Biochemist: The target is a cyclic nucleotide-binding domain protein from Leptospira.

Target sequence: MPTILDFVHSVFTRVYPKDSFIFKEGEESDGNMYFLFQGHLMVSKNRPEEGDKSIKEVFPGEFFGEIALISGRARAMSVQVLSPSAKVGVLNKGVFEKLEKTSPQFLLLLLKNTFEKLNRAEMKLESLYAEIHKKEEESKTAAGPITENQAVIPENAEVIDSGTFHETPAEATGNKE

Starting minibinder: SRSIMELLEEALEVAEAISRDPEKLREALREGLPIVVEGLETGDFEEFKRRMFRLIQRFRRQQ

Predicted starting complex, target first:
């Protein structure tokens, strides 16, 4: 019986050079989702200067680009190659639709992958809130004016979305190890 | 409350229990994926947990 990895190796493969974009935020979906075989990718919400580049990361063994395909919306994020190159499996819409109809194993892998992404996003948010609370407690003994000035909360919630982190060791996308 | 990974374990148990009926398994997985995607898009993890738990229980009861 074929494994999920065997099926993924039957898809089209493309190689992308460092810094190139597989797709950009706002683009209409071309009907593709993707699987990373080798390399390392960055997922970002916009094209910030230097400080926002590690919003989410994609590692080998992970799907990406599935959100636009499943939701029917335009690309919500940009995906850019961080490694010297990236080897990517391309699942076009026809292949996705066929697998969706015929392969519960594909759907199960996709479900597991997305649950793992969601779990990492929740853990990162919790870690960020804990870090902010710790800083607030440390600041109370100094009686600094800023500690009373709503520094308590606000901006970290907007920095943390559904899986964008600088502080968490793992990327927001599925973790294979 | 119930963690996301605990919900995944429950979802996998239900998927195994209904796996003899490929149509039902496919239906359950197709319904679950949008719920996870919406959780990722919104960051509302508690709403995700509630919706996913209800879906899991629905398919569990159909056993």
């Amino acid at each position: 019986m074929p494994t999920i990895l065997d099926f993924v190796h039957s898809v089209f493969t493309r190689v992308y050079p460092k810094d190139s974009f597989i797709f950009k935020e706002g683009e209409e979906s071309d009907g593709n989702m993707y699987f990373l075989f080798q390399g390392h990718l960055m997922v970002s919400k916009n094209r910030p200067e230097e400080g926002d580049k590690s919003i989410k990361e994609v590692f080998p063994g992970e799907f990406f680009g599935e959100i636009a395909l499943i939701s029917g919306r335009a690309r919500a994020m940009s995906v850019q190659v961080l490694s010297p190159s990236a080897k990517v499996g391309v699942l076009n819409k026809g292949v996705f639709e066929k697998l969706e109809k015929t392969s519960p194993q594909f759907l199960l892998l996709l479900l597991k992958n997305t649950f793992e992404k969601l779990n990492r996003a929740e853990m990162k948010l919790e870690s960020l809130y804990a870090e902010i609370h710790k800083k607030e407690e440390e600041s109370k003994t100094a009686a600094g004016p800023i500690t009373e000035n709503q520094a308590v909360i606000p901006e970290n919630a907007e920095v943390i979305d559904s899986g964008t982190f600088h502080e968490t060791p793992a990327e927001a996308t599925g973790n294979k190890e | 409350s119930r963690s996301i990974m605990e919900l995944l374990e429950e979802a996998l148990e239900v998927a195994e229990a209904i796996s003899r009926d490929p149509e039902k398994l496919r239906e359950a997985l197709r319904e679950g994926l949008p719920i996870v995607v919406e959780g990722l898009e919104t960051g509302d993890f508690e709403e995700f947990k509630r919706r996913m738990f209800r879906l899991i229980q629905r398919f569990r009861r159909q056993q």

Structural biologist: The structures and every rise or fall in binding are computed predictions, with no measurement behind them.

Biochemist: What happens in the first trial, with p.Ile4Leu + p.Leu8Phe + p.Leu40Asn + p.Glu46Pro in the binder?

Structural biologist: Computed binding goes down sharply, and no reliable complex emerges. Originally, binder Ile4, Leu8 and Leu40 rest against the target helix bearing Phe115 and Leu118. Asparagine may give up hydrophobic packing, and proline may distort helix 3, but the four effects can't be separated.

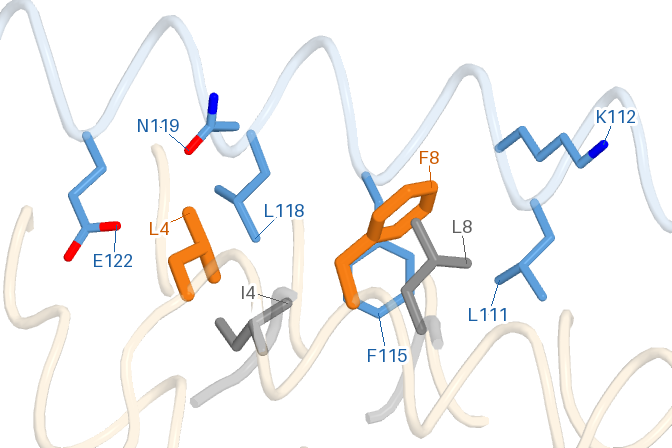
Binder p.Ile4Leu + p.Leu8Phe near target Lys112, Phe115 and Asn119, with old side chains gray, new ones orange and target residues blue. Only one of the repeated predictions is pictured each time, with dashes for its possible hydrogen bonds; the text goes by what most predictions agree on, which may be fewer bonds.

Biochemist: How about p.Met5Pro + p.Leu8Tyr, both in helix 1?

Structural biologist: Predicted binding is essentially unchanged. Proline keeps methionine's contact with target Asn119, and tyrosine lies against target Lys112 and Phe115 as leucine does. Helices often tolerate proline near their start. The starting design remains the running best.

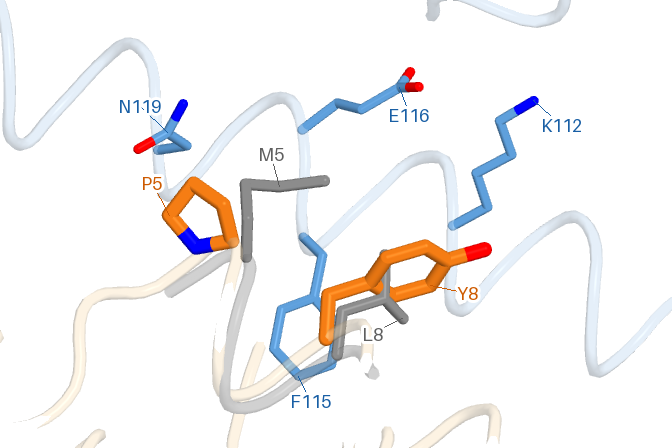
Binder p.Met5Pro + p.Leu8Tyr with target Lys112, Phe115, Glu116 and Asn119.

Biochemist: And p.Arg26Tyr + p.Arg30Asn + p.Leu33Val + p.Leu40Phe, along helix 2?

Structural biologist: That is a large predicted loss, with no dependable pose. The original arginines touch target Lys101 and Glu100, while Leu33 meets target Leu110 and Leu111, and Leu40 meets target Lys117 and Leu118. Reshaping so much of one face plausibly spoils its fit.

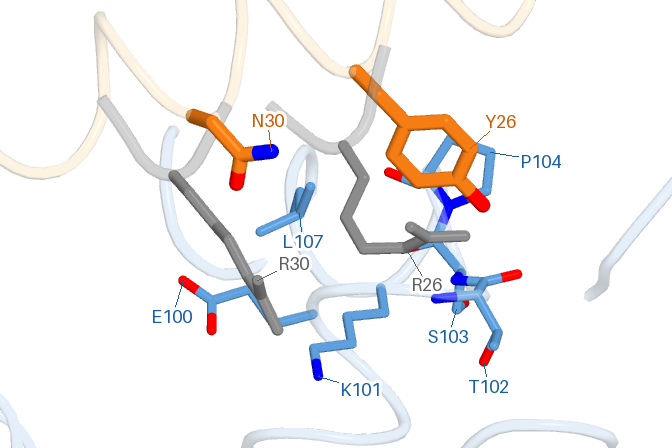
Binder p.Arg26Tyr + p.Arg30Asn near target Glu100, Lys101 and Pro104.

Biochemist: What does p.Met5Leu + p.Leu29Met + p.Arg30Ala + p.Pro34Gln do?

Structural biologist: It is predicted to impair binding severely, leaving the binder's placement uncertain. Beforehand, binder Leu29 sits against target Leu107 and Leu108, Met5 against Asn119 and Arg30 against Glu100, while Pro34 only grazes target Ile70. The substitutions look fairly mild, and those contacts don't identify a cause.

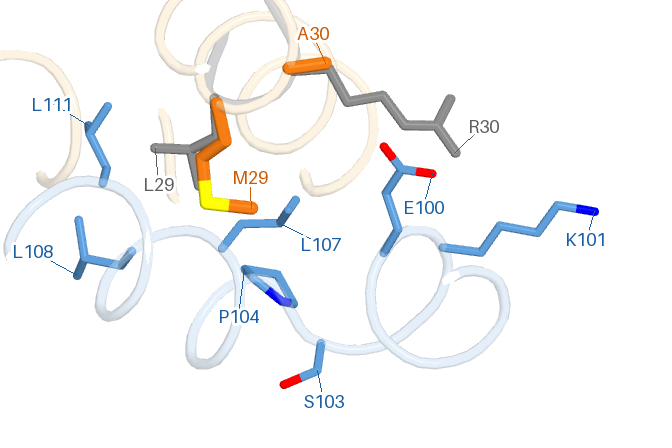
Binder p.Leu29Met + p.Arg30Ala laid onto the earlier pose, near target Glu100, Leu107 and Leu108.

Biochemist: Next is p.Met5Phe + p.Glu41Arg.

Structural biologist: The variant is predicted to bind far worse and has no trustworthy pose. Binder Glu41 normally touches target Ile67 and forms a salt bridge with target Arg73, so arginine would swap attraction for repulsion. That is a plausible cause, though the ring replacing Met5 beside target Asn119 may contribute.

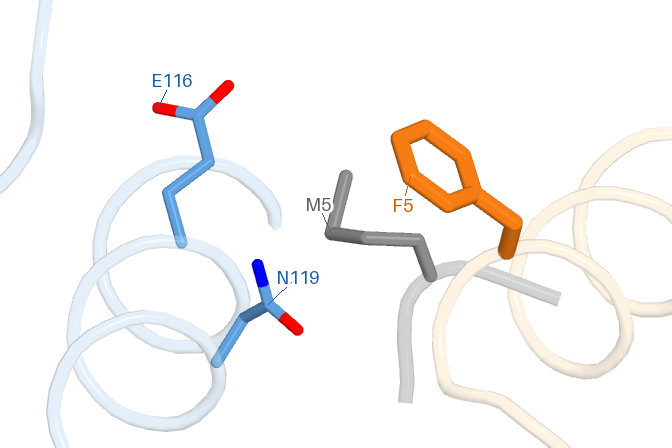
Binder p.Met5Phe laid onto the earlier pose, beside target Glu116 and Asn119.

Biochemist: What about p.Lys49Arg + p.Arg54Ala, in helix 3?

Structural biologist: Computed binding goes up, and this becomes the running best. Arg49 keeps the salt bridge lysine makes with target Glu122, and position 54 has no lasting target contact either way. Binder Glu46 no longer sits close to the like-charged Glu122, although Arg30 loses its packing on target Glu100. Arginine's broad charged group may suit the bridge, and alanine favors helices, but neither is isolated.

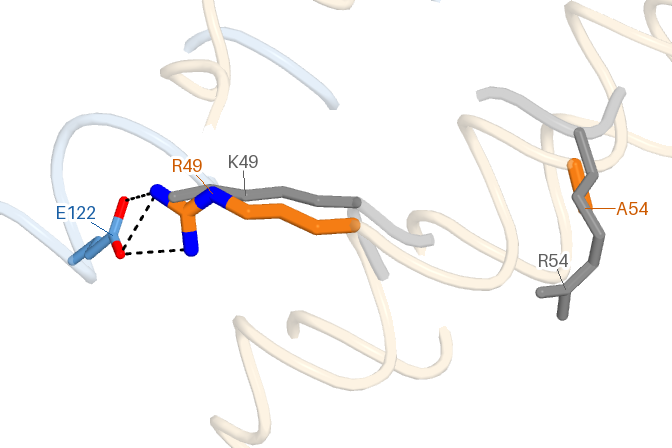
Binder p.Lys49Arg + p.Arg54Ala, with target Glu122.

Biochemist: On that background, how does p.Ser3Thr + p.Leu8Tyr + p.Gly32Ala + p.Pro34Glu fare?

Structural biologist: It is predicted to improve binding, so all four are carried forward. Ala32 packs against target Leu111, which glycine only brushes, and binder Glu41 regains its bridge to target Arg73. Tyr8 keeps target Lys112 and Phe115, Glu34 still just skims target Ile70, and Thr3 makes no stable contact. Replacing both a glycine and a proline may steady helix 2, though the credit belongs to the set.

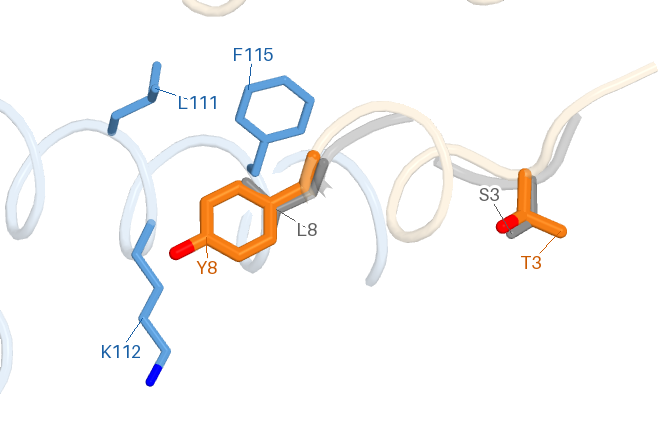
Binder p.Ser3Thr + p.Leu8Tyr, with target Leu111, Lys112 and Phe115.

Biochemist: Then comes p.Leu7Glu + p.Leu33Lys + p.Leu40Lys + p.Phe48Leu.

Structural biologist: Predicted binding falls steeply, and no convincing complex forms. In the running best, Leu33 covers target Ile70, Leu110 and Leu111, and Leu40 covers Ile67, Lys117 and Leu118. Lysines there would bring charge onto largely hydrophobic surfaces, which is probably costly. Binder Phe48 and, marginally, Leu7 also touch target Phe115 before being replaced.

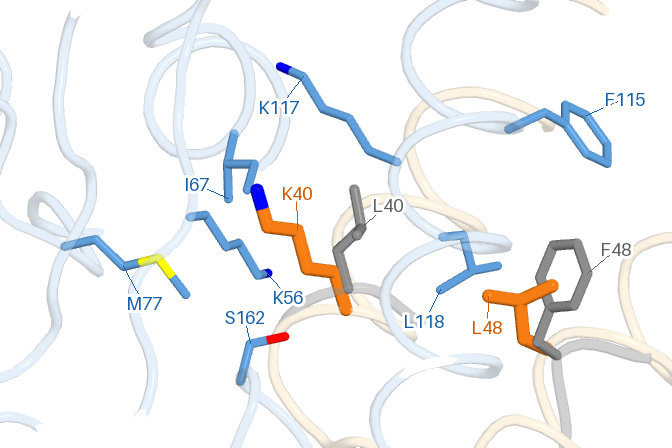
Binder p.Leu40Lys + p.Phe48Leu laid onto the earlier pose, near target Ile67, Phe115, Lys117 and Leu118.

Biochemist: What is the result of p.Leu40Gln + p.Phe45Arg?

Structural biologist: A large predicted loss, with the binder shifting position. Gln40 leaves leucine's partners for target Ile160. Phe45 spans target Leu118, Ala121, Glu122 and Leu125, whereas arginine keeps only Leu125. Helix 1 also gives up contacts, and new ones from binder Ala11 and Leu29 don't compensate. I infer that this end of the interface favors nonpolar side chains.

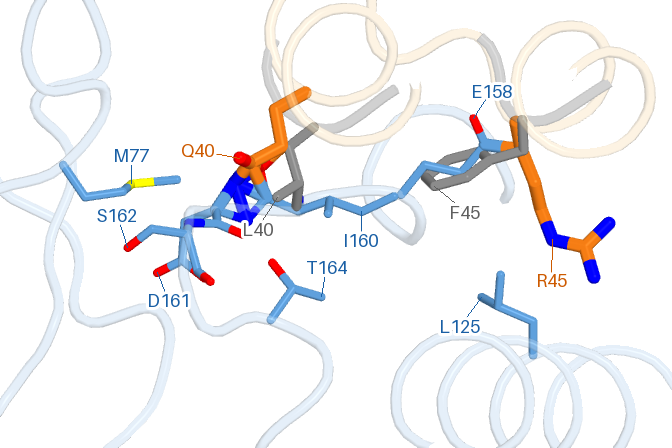
Binder p.Leu40Gln + p.Phe45Arg near target Leu125 and Ile160, with the old binder laid onto the new pose.

Biochemist: And p.Ile4His + p.Ala15Met, in helix 1?

Structural biologist: The pair is predicted to impair binding greatly, and the pose moves. His4 hydrogen-bonds to target Asn119 but loses isoleucine's hold on target Phe115 and Leu118. Met15 reaches target Leu108, Leu111, Lys112 and Phe115, where alanine only grazes Leu108, while binder Met5 loses target Glu116 and Asn119. New contacts may be worth little if they displace an existing fit.

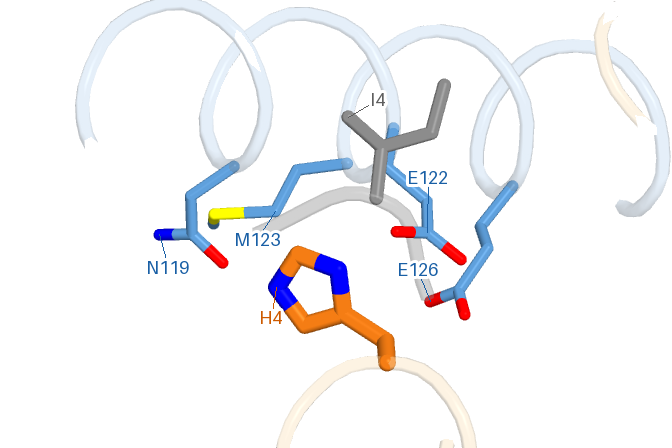
Binder p.Ile4His near target Asn119, Glu122 and Met123, with the old binder laid onto the new pose.

Biochemist: How does p.Leu12Ile + p.Leu33Val + p.Gly39Phe + p.Phe45Gly turn out?

Structural biologist: Computed binding drops heavily, with no credible pose. Glycine removes the ring that covers target Leu118 and Leu125, and valine shortens the side chain facing target Leu110 and Leu111. Binder Leu12 and Gly39 have only glancing contacts, with target Leu108 and Leu118 respectively. Lost packing, or crowding from Phe39, could be responsible.

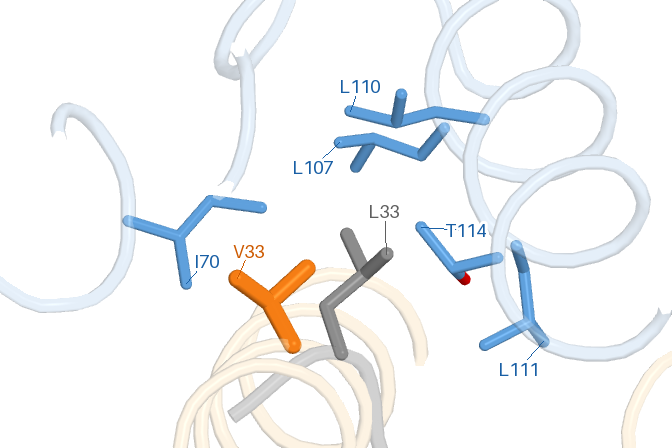
Binder p.Leu33Val laid onto the earlier pose, near target Ile70, Leu110 and Leu111.

Biochemist: What of p.Met5Pro + p.Met52Ile?

Structural biologist: This design is predicted to bind much worse, in a shifted pose. Met5 in the running best lies against target Phe115, Glu116 and Asn119, but proline hardly reaches Asn119. Ile52 retains target Phe115, while binder Glu41 loses target Ile67. Proline is tolerated in the earlier trial, so the cause may be Ile52, or a background in which Met5 does more.

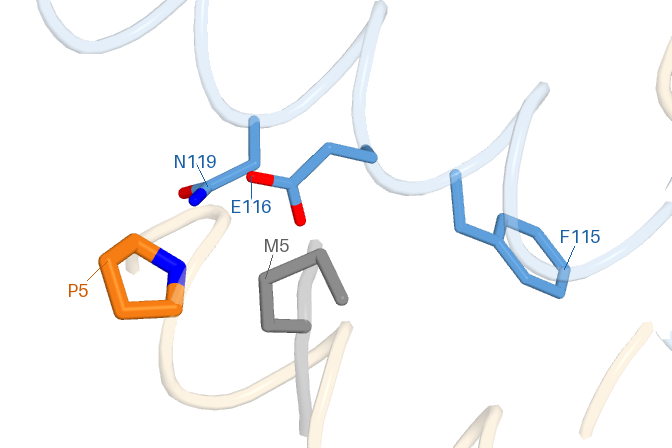
Binder p.Met5Pro beside target Phe115, Glu116 and Asn119.

Biochemist: And p.Leu12Gly + p.Val36Tyr?

Structural biologist: The predicted loss is large, and the binder finds no reliable placement. Val36 nestles among target Thr114, Phe115 and Leu118, where tyrosine is probably too bulky. Leu12 has little contact beyond a brush with target Leu108, but glycine there could weaken the binder's own fold.

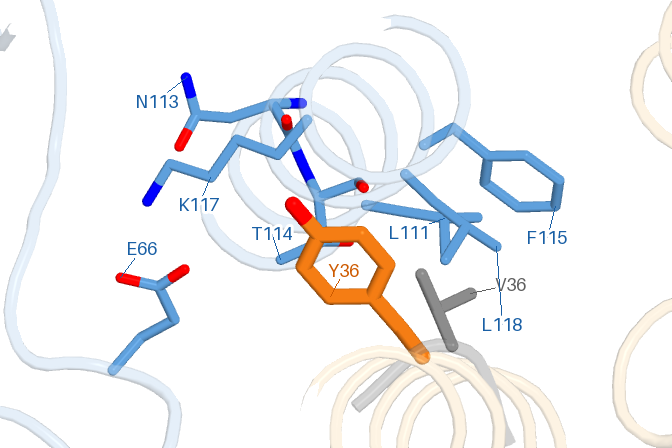
Binder p.Val36Tyr laid onto the earlier pose, near target Thr114, Phe115 and Leu118.

Biochemist: What happens with p.Phe48Tyr + p.Met52Leu?

Structural biologist: Computed binding goes down a long way. Tyr48 keeps target Leu118 and hydrogen-bonds to Glu122, but loses Phe115, which Leu52 still touches. Binder Arg26 gains a hydrogen bond to the backbone of target Lys101, while Ile4 loses target Leu118 and Met5 loses target Glu116. The added polar contacts apparently don't make up for the disturbed packing.

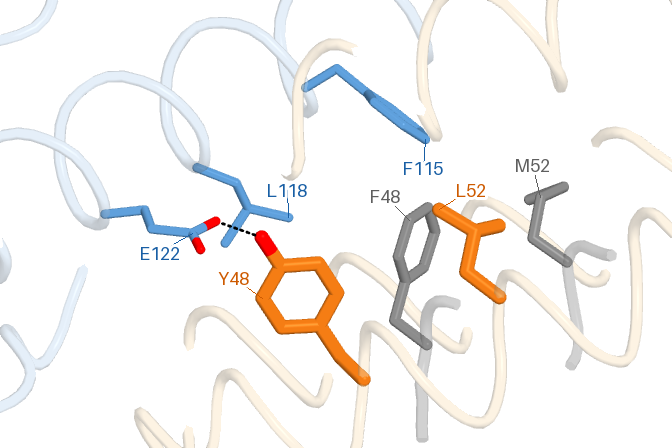
Binder p.Phe48Tyr + p.Met52Leu with target Phe115, Leu118 and Glu122.

Biochemist: How about p.Ala11Ser + p.Glu16Arg + p.Lys24Leu + p.Gln62Met?

Structural biologist: Predicted binding stays about level, so they aren't kept. None of the original residues has a persistent target contact, and afterwards only Ser11 lightly touches target Leu111 and Phe115. Lying off the interface probably explains why even a charge reversal is tolerated.

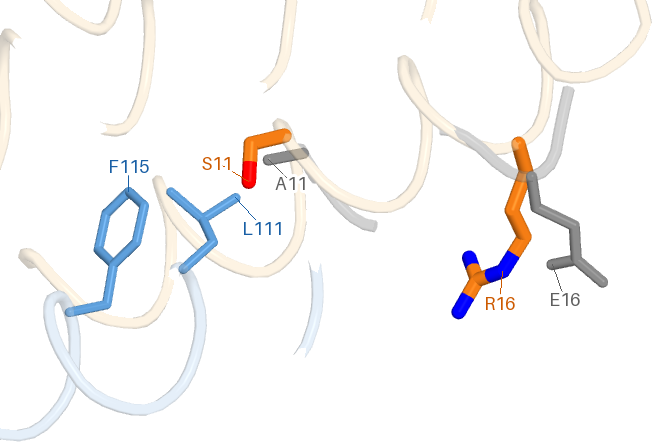
Binder p.Ala11Ser + p.Glu16Arg, with target Leu111 and Phe115.

Biochemist: And p.Arg26Lys + p.Leu29Ile + p.Arg30Met + p.Phe48Val?

Structural biologist: There is no real change in computed binding, and the running best stands. Lys26 moves from target Lys101 to Glu100, and Ile29 adds target Leu111 to Leu107 and Leu108. Met30 trades arginine's salt bridge with target Glu100 for packing on Glu100 and Leu107. Val48 keeps target Leu118 but not Phe115, and binder Ile4 loses target Glu122. Gains and losses may cancel, but neither that bridge nor the Phe48 ring seems indispensable.

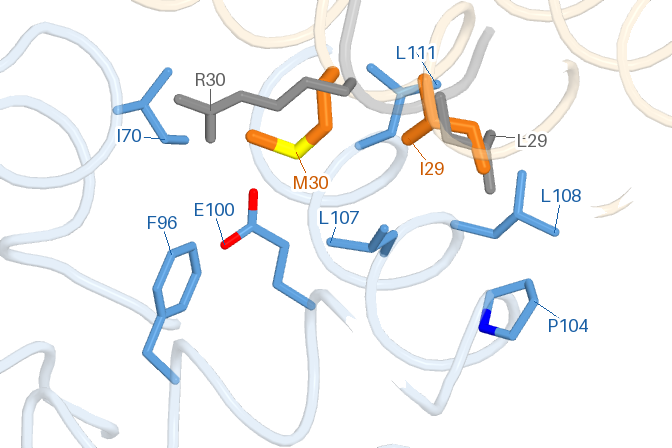
Binder p.Leu29Ile + p.Arg30Met near target Glu100, Leu107, Leu108 and Leu111.

Biochemist: What does p.Arg26Asp + p.Arg30Val + p.Val36Thr + p.Leu40Tyr give?

Structural biologist: It is predicted to bind worse. Asp26 makes only faint contacts, and Val30 touches target Glu100 without a salt bridge. Thr36 hydrogen-bonds to target Thr114 and keeps Phe115 but loses Leu118. Tyr40 retains leucine's partners and reaches target Asn175 and Lys176, hydrogen-bonding to Asn175. Thinner packing at position 36, or an acid near target Glu100, may outweigh those additions.

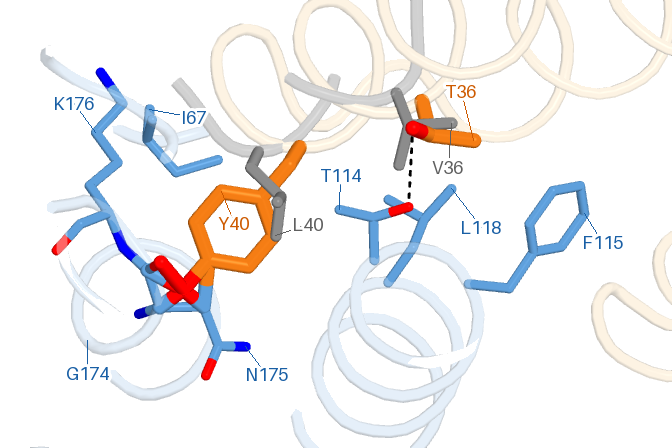
Binder p.Val36Thr + p.Leu40Tyr near target Thr114, Phe115, Leu118 and Asn175.

Biochemist: What about p.Leu29Arg + p.Phe48Leu?

Structural biologist: That is predicted to impair binding severely, with no dependable pose. Arginine puts a charge where leucine meets target Leu107 and Leu108. Since position 48, facing target Phe115 and Leu118, accepts valine in another combination, Arg29 is the likelier cause, although Leu48 isn't cleared.

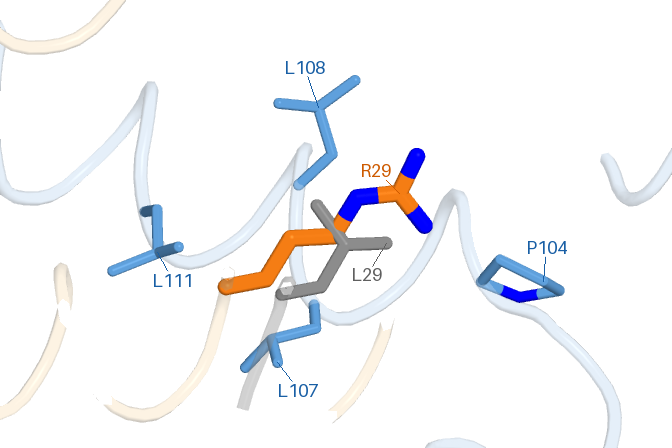
Binder p.Leu29Arg laid onto the earlier pose, near target Leu107, Leu108 and Leu111.

Biochemist: And p.Met5Val + p.Tyr8His?

Structural biologist: Computed binding falls sharply, and the pose shifts. Val5 gives up target Phe115 and Glu116 and scarcely meets Asn119. His8 keeps tyrosine's partners, target Lys112 and Phe115, but is smaller and more polar. Together they may loosen helix 1's grip.

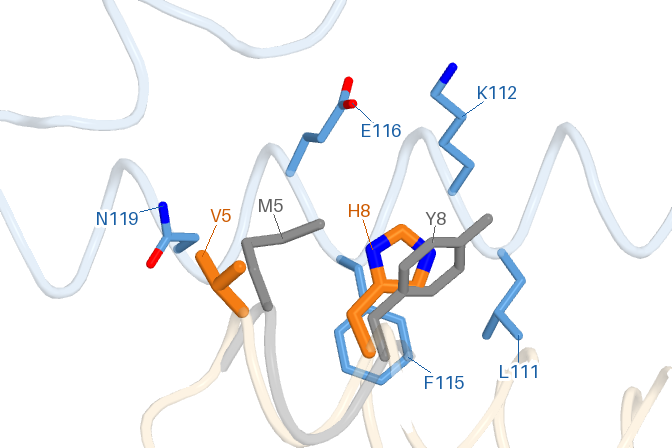
Binder p.Met5Val + p.Tyr8His with target Lys112, Phe115, Glu116 and Asn119.

Biochemist: Which design is the best overall?

Structural biologist: The one carrying p.Ser3Thr + p.Leu8Tyr + p.Gly32Ala + p.Pro34Glu + p.Lys49Arg + p.Arg54Ala. It is predicted to bind far better than the start, with a confidently modelled interface.

Final sequence: SRTIMELYEEALEVAEAISRDPEKLREALREALEIVVEGLETGDFEEFRRRMFALIQRFRRQQ

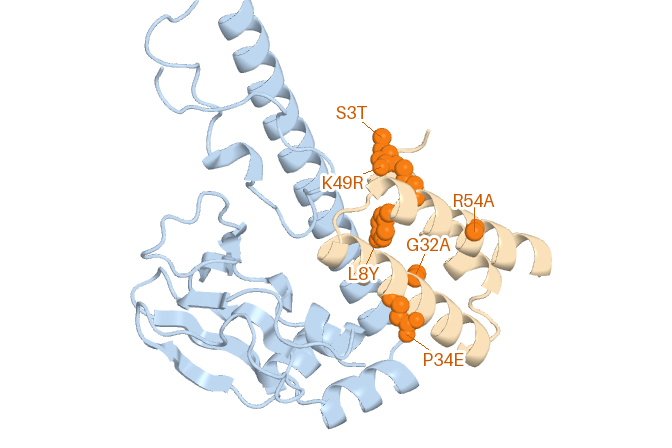
The whole final complex, with the target pale blue, the binder pale orange and side chains that differ from the start as orange spheres.

Biochemist: So what does this target want from a binder?

Structural biologist: The predictions favor a hydrophobic face fitted to the target helix running through Leu107, Leu111, Phe115, Leu118 and Leu125. Binder helix 2 supplies aliphatic side chains: leucine or isoleucine at 29, small Ala32, Leu33, compact Val36 and Leu40, with Val37 against target Ile67 and Ile70. Helix 3 adds the Phe45 ring and nonpolar Phe48 and Met52, while Ile4, Met5 and Tyr8 close in on target Phe115 from helix 1.

At the rim, the favored design pairs charges: binder Glu41 with target Arg73, Arg49 with target Glu122 and, less critically, Arg30 with target Glu100. It also has no glycine at 32 or proline at 34.

The predictions disfavor designs with charged or polar residues at 29, 33, 40 or 45, a bulky ring at 36, a reversed charge at 41, or hydrogen bonds gained at the expense of packing. Because every trial combines substitutions, these preferences for single positions remain inferences.